Target, the bacterial chemotaxis protein CheW: MSASAVVPGTSAPAPQGSEPLQYLTFSADQEMYAVNTLSVREIIEYSQVTSVPMMPEFLRGVINLRGSVVPVVDLKARFGKGVTDLGSRTCIVILEAAKEGESQVLGVVVDSVSEVIEILDIDIKPAPAFGNLIRTDFIRGMTKVRGAFVTLLQIEQVLCVDEIAGLMRA

Starting design, an 80-residue minibinder: SAFRFHILKKLLTILLFRLQRRYRRLKAKYGEEARGMMREIRDKGFKEFKERYGVSDKEFEEILEEAKKEHDFSFLDELN

The site on CheW centered on the strands spanning Arg41 to Glu45 and Val113 to Val116, bordered by Gln22, Cys91 and a short helix at Thr37 to Ser39. The binder laid its first helix along this surface. All structures and binding effects described here came from computational prediction, not from laboratory measurement.

The first mutant combined Phe17Lys, Arg22Glu and Arg52Glu, and was predicted to bind far less tightly than the starting design. Binder Phe17 had rested against target Gln22, Val116 and Glu118, Arg22 had grazed the target's N-terminal tail, and Arg52 had sat near the like-charged target Arg66. No reliable binding arrangement emerged, and the swaps' effects could not be separated.

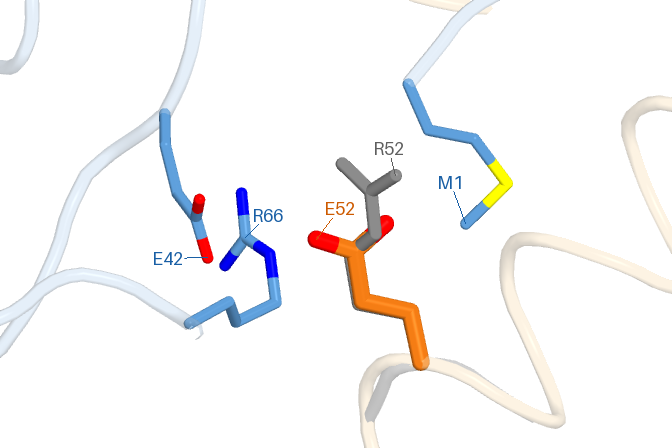
Arg52Glu overlaid on the earlier pose near target Met1, Glu42 and Arg66, with the old side chain gray, the new one orange and target residues blue. These views use one predicted model apiece and draw its polar contacts as dashes; the discussion ignores those that don't recur across predictions.

For the Arg22Glu and Arg24Lys mutant, predicted affinity held steady. The pose shifted and binder position 22 lost its faint contact with the tail, while Lys24 preserved the salt bridge to target Glu19, as a positive side chain could. Neither swap was kept.

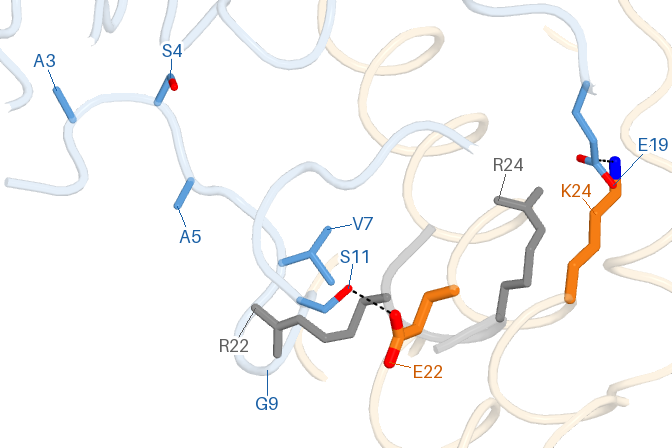
Arg22Glu and Arg24Lys, with target Glu19 and tail residues including Ala3, Ala5 and Val7.

Phe3Leu together with Arg18Phe strongly disfavored binding in the prediction. Binder Phe3 had contacted target Glu45, Arg89 and Cys91, and Arg18 had hydrogen-bonded to the backbone of target Thr37, Leu38 and Val40. A phenylalanine side chain cannot donate such bonds, which may have been why the mutant could not be placed with confidence.

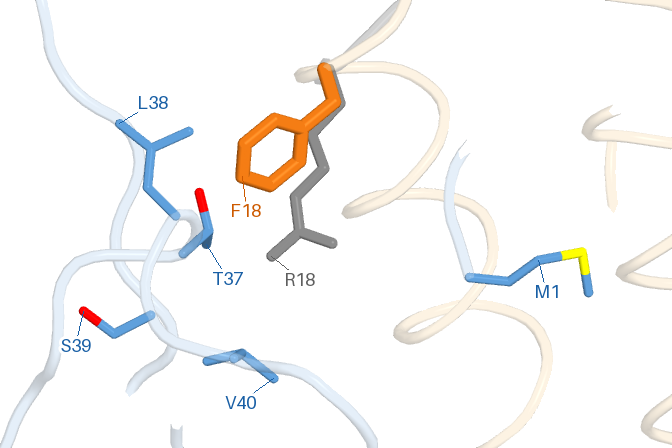
Arg18Phe overlaid on the earlier pose, near target Thr37, Leu38, Ser39 and Val40.

With Phe17Tyr and Phe49His, predicted binding improved, and this mutant became the current lead. Binder Tyr17 kept an aromatic ring against target Gln22 and Val116, while position 49, in the second helix, had no lasting target contact before or after. The pose shifted: binder Arg21 reached target Glu19, Arg24 lost its salt bridge there, and His71 lost its hydrogen bond to the target Val116 backbone. These exchanges did not clearly explain the gain or assign it to either swap.

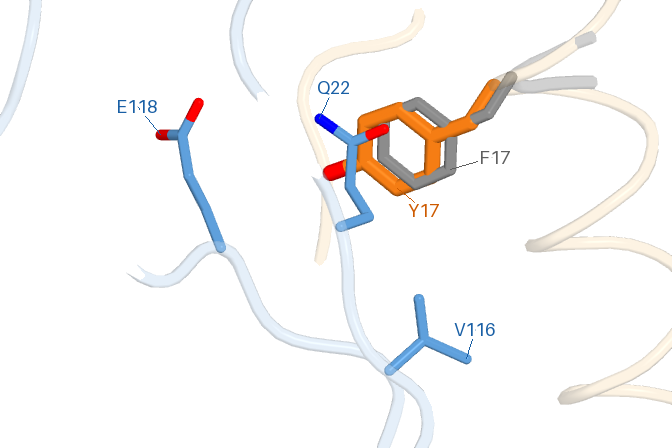
Phe17Tyr, with target Gln22, Val116 and Glu118.

In the presence of Phe3Leu alone, modelled binding appeared enhanced, and the swap was carried forward. Leucine stayed against target Glu45 and Arg89 but no longer touched Cys91, and binder His6 gained a hydrogen bond to the backbone of target Ser114. The smaller side chain may have let this end of the helix settle better. The result also pointed to Arg18Phe as the liability in the earlier pair.

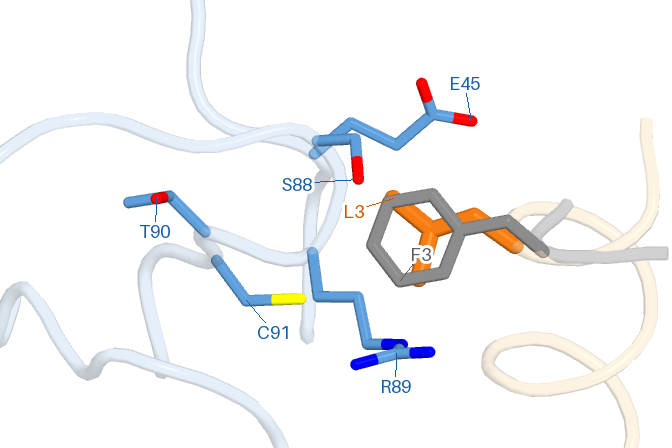
Phe3Leu, with target Glu45, Arg89 and Cys91.

The Leu11Arg mutant was predicted to bind about as tightly as the current lead, which stayed in place. Binder Leu11 had leaned on target Glu42 and Ile43, whereas arginine hydrogen-bonded to the Ile43 backbone, and binder Lys10 lost contact with target Val116. The polar bond apparently offset the lost packing.

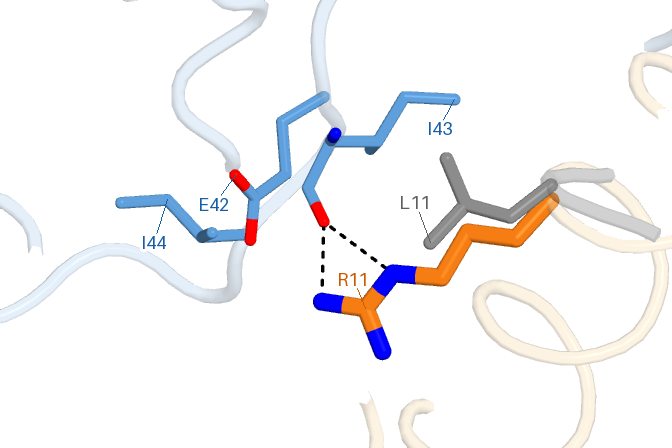
Leu11Arg, with target Glu42, Ile43 and Ile44.

For Tyr17Lys, predicted affinity declined sharply. The binder's ring had covered target Gln22 and Val116, and with lysine the complex had no dependable geometry. A flexible, charged chain was probably a poor substitute for a flat aromatic face, which would also account for the first mutant's result.

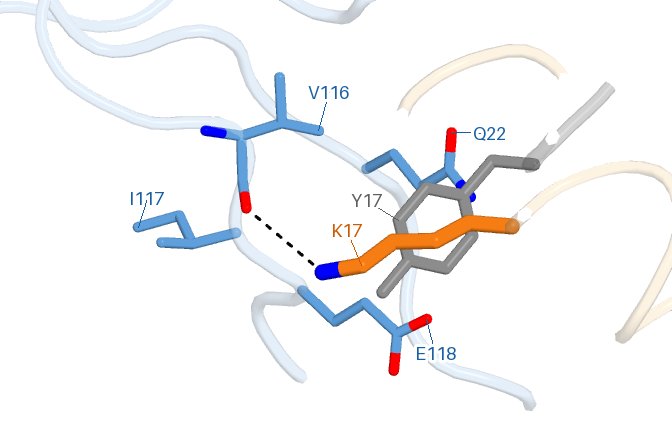
Tyr17Lys, with target Gln22, Val116 and Glu118.

Tyr17Asn with Tyr53Arg heavily disfavored modelled binding. The pair removed the binder's ring over target Gln22 and Val116, along with a second-helix ring that had touched target Glu42, and the binder's placement became uncertain. Small, polar asparagine plausibly left Val116 poorly covered, although Tyr53Arg could have contributed.

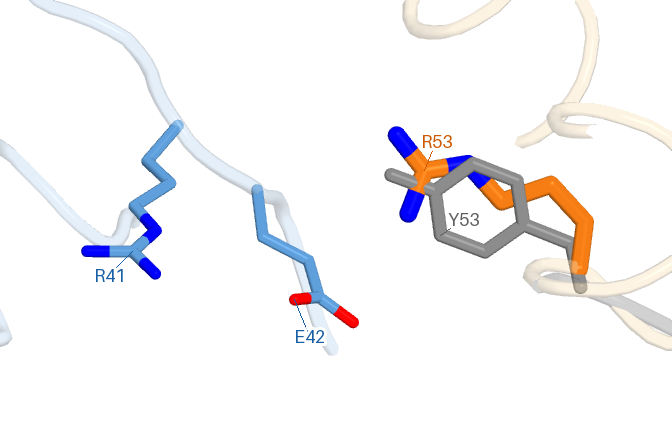
Tyr53Arg overlaid on the earlier pose, near target Arg41 and Glu42.

With Arg18Tyr, predicted binding deteriorated greatly relative to the current lead. Binder Arg18 had hydrogen-bonded to the backbone of target Thr37 and Val40, but tyrosine found no stable partner. The pose shifted, and binder His6 lost its bond to target Ser114. Arginine's long reach and multiple hydrogen-bond donors seemed to suit this stretch of backbone in a way a rigid ring could not.

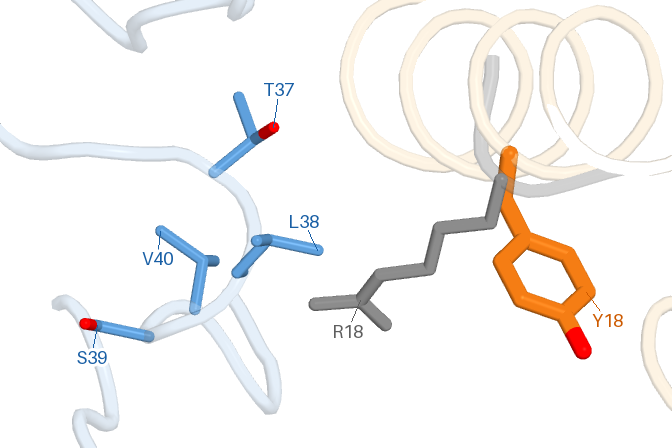
Arg18Tyr, with target Thr37, Leu38, Ser39 and Val40.

In the presence of Lys10Leu, Leu11Arg and Glu33Lys, computed binding appeared enhanced, and all three swaps entered the current lead. Binder Lys10 had lain along target Ser114, Glu115 and Val116; leucine kept Glu115 and reached the nonpolar Leu24, Ile43 and Val113. Binder Arg11 again bonded to the target Ile43 backbone, and position 33 remained without a steady contact. Since Leu11Arg alone had been neutral, hydrophobic burial at position 10 was the likeliest explanation, though no mutant isolated it.

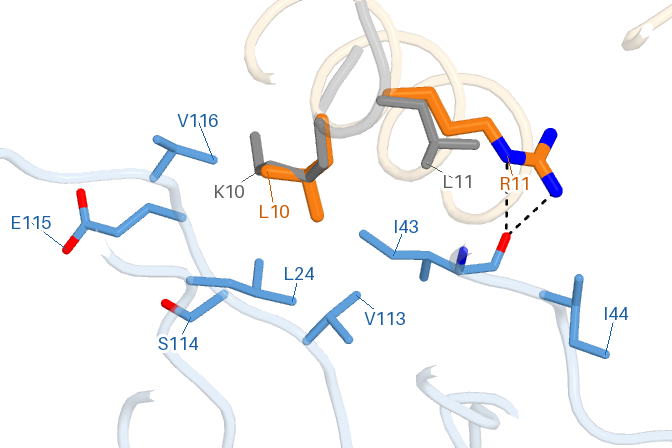
Lys10Leu and Leu11Arg, with target Leu24, Ile43 and Val113 to Val116.

The mutant carrying Tyr17Met, Arg18Asn and Arg21Lys was predicted to bind much less tightly than the current lead. Binder Met17 still touched target Gln22 and Val116, but the short Asn18 bonded to Gln22 instead of the Thr37 and Val40 backbone. Binder Lys21 bonded to the target Pro20 backbone, giving up arginine's salt bridge with Glu19 and contact with Leu38. Binder Leu10 and Ile14 also lost target Leu24 and Val40, respectively, suggesting a broader loosening that could not be traced to one swap.

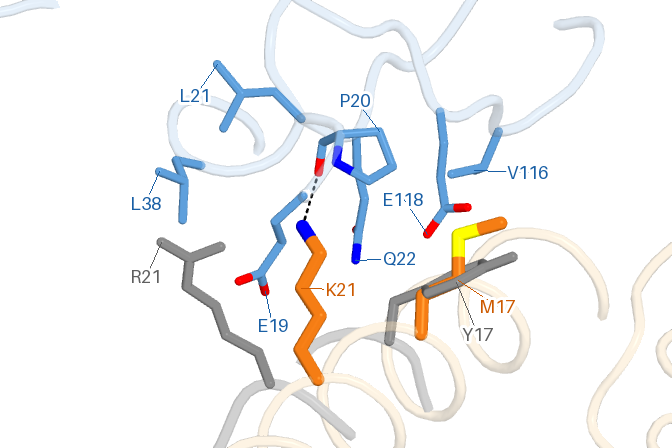
Arg21Lys and Tyr17Met, with target Glu19, Pro20, Gln22, Leu38 and Val116.

For Leu3Asp with Leu10Met, computed affinity fell steeply. Binder Asp3 left target Glu45 and formed a salt bridge with Arg89, while Met10 lay along target Ser114 to Val116, away from Leu24, Ile43 and Val113. Binder Ile7 lost target Ile43, and binder Arg52 lost its salt bridge to target Glu42. The new charge pair apparently could not repay these losses, though either swap might have caused them.

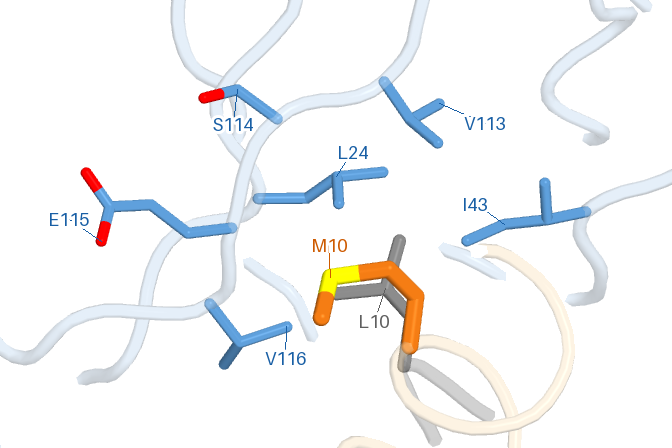
Leu10Met, with target Leu24, Ile43 and Val113 to Val116.

Arg18Glu, within the binding helix, disfavored predicted binding. The binder adopted a different pose, in which Glu18 paired with target Arg89 instead of the Thr37 and Val40 backbone. A carboxylate cannot donate hydrogen bonds to backbone carbonyls, so the original anchor was presumably unavailable.

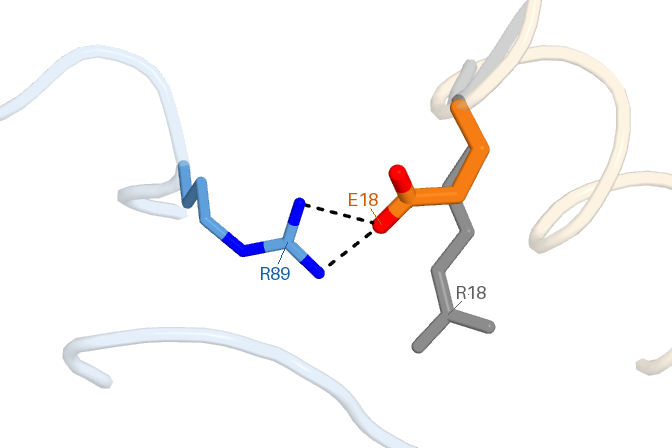
Arg18Glu with target Arg89, the old binder overlaid on the new pose.

With Leu8Asp and Met38Ile, predicted binding was essentially unchanged, and neither swap was retained. Neither binder position had a persistent target contact before or after, which probably explained the tolerance. Binder Arg18 gained contact with target Leu38, while Arg21 and Arg25 lost packing against target Glu19.

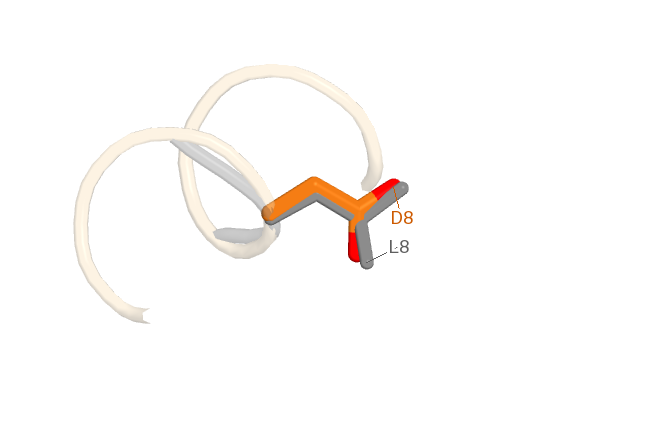
Leu8Asp, with the old binder overlaid on the new pose and no target residue near enough to draw.

In the presence of Ile7Trp, modelled binding appeared diminished. Binder Ile7 had fitted against target Ile43, Glu45 and Cys91, and tryptophan exchanged Glu45 for Val113. Binder His6 lost its bond to the target Val113 backbone, Leu3 and Ile14 lost target Glu45 and Val116, respectively, and Arg18 came near the like-charged target Arg41. The bulky ring seemed to have nudged the helix out of place.

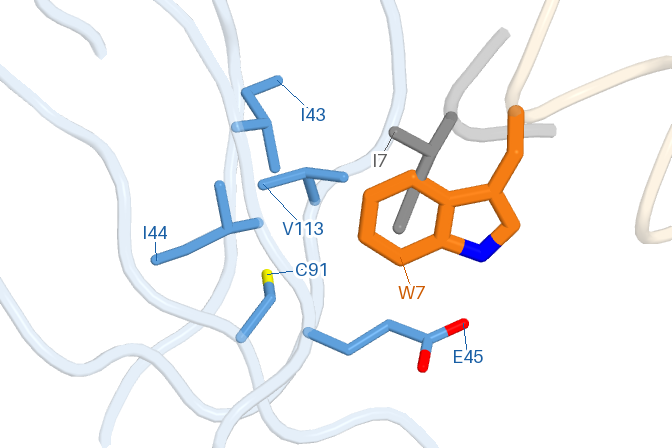
Ile7Trp, with target Ile43, Glu45, Cys91 and Val113.

The best design carried Phe3Leu, Lys10Leu, Leu11Arg, Phe17Tyr, Glu33Lys and Phe49His. It had a confidently modelled interface and was predicted to bind far better than the starting design.

Final design: SALRFHILKLRLTILLYRLQRRYRRLKAKYGEKARGMMREIRDKGFKEHKERYGVSDKEFEEILEEAKKEHDFSFLDELN

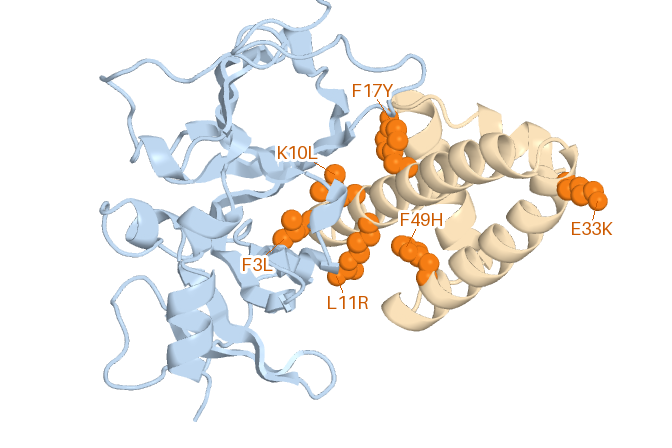
The whole final complex, with the target pale blue, the binder pale orange and side chains that differ from the start as orange spheres.

Overall, the predictions favored a helix with compact nonpolar side chains along CheW's strands: binder Leu3 by target Glu45, Ile7 against Ile43 and Cys91, Leu10 against Leu24, Ile43 and Val113, and Ile14 against Val40 and Val116. They also favored an aromatic ring at binder position 17, over target Gln22 and Val116, and arginine at position 18, bonded to the target Thr37 and Val40 backbone. Binder His6 supplied hydrogen bonds to the target Val113 and Ser114 backbone, Arg21 and Arg25 paired with target Glu19, and position 11 accepted either leucine or arginine. The predictions argued against losing the ring at 17, replacing Arg18, adding bulk at 3 or 7, and trading nonpolar contacts or backbone hydrogen bonds for a salt bridge to target Arg89.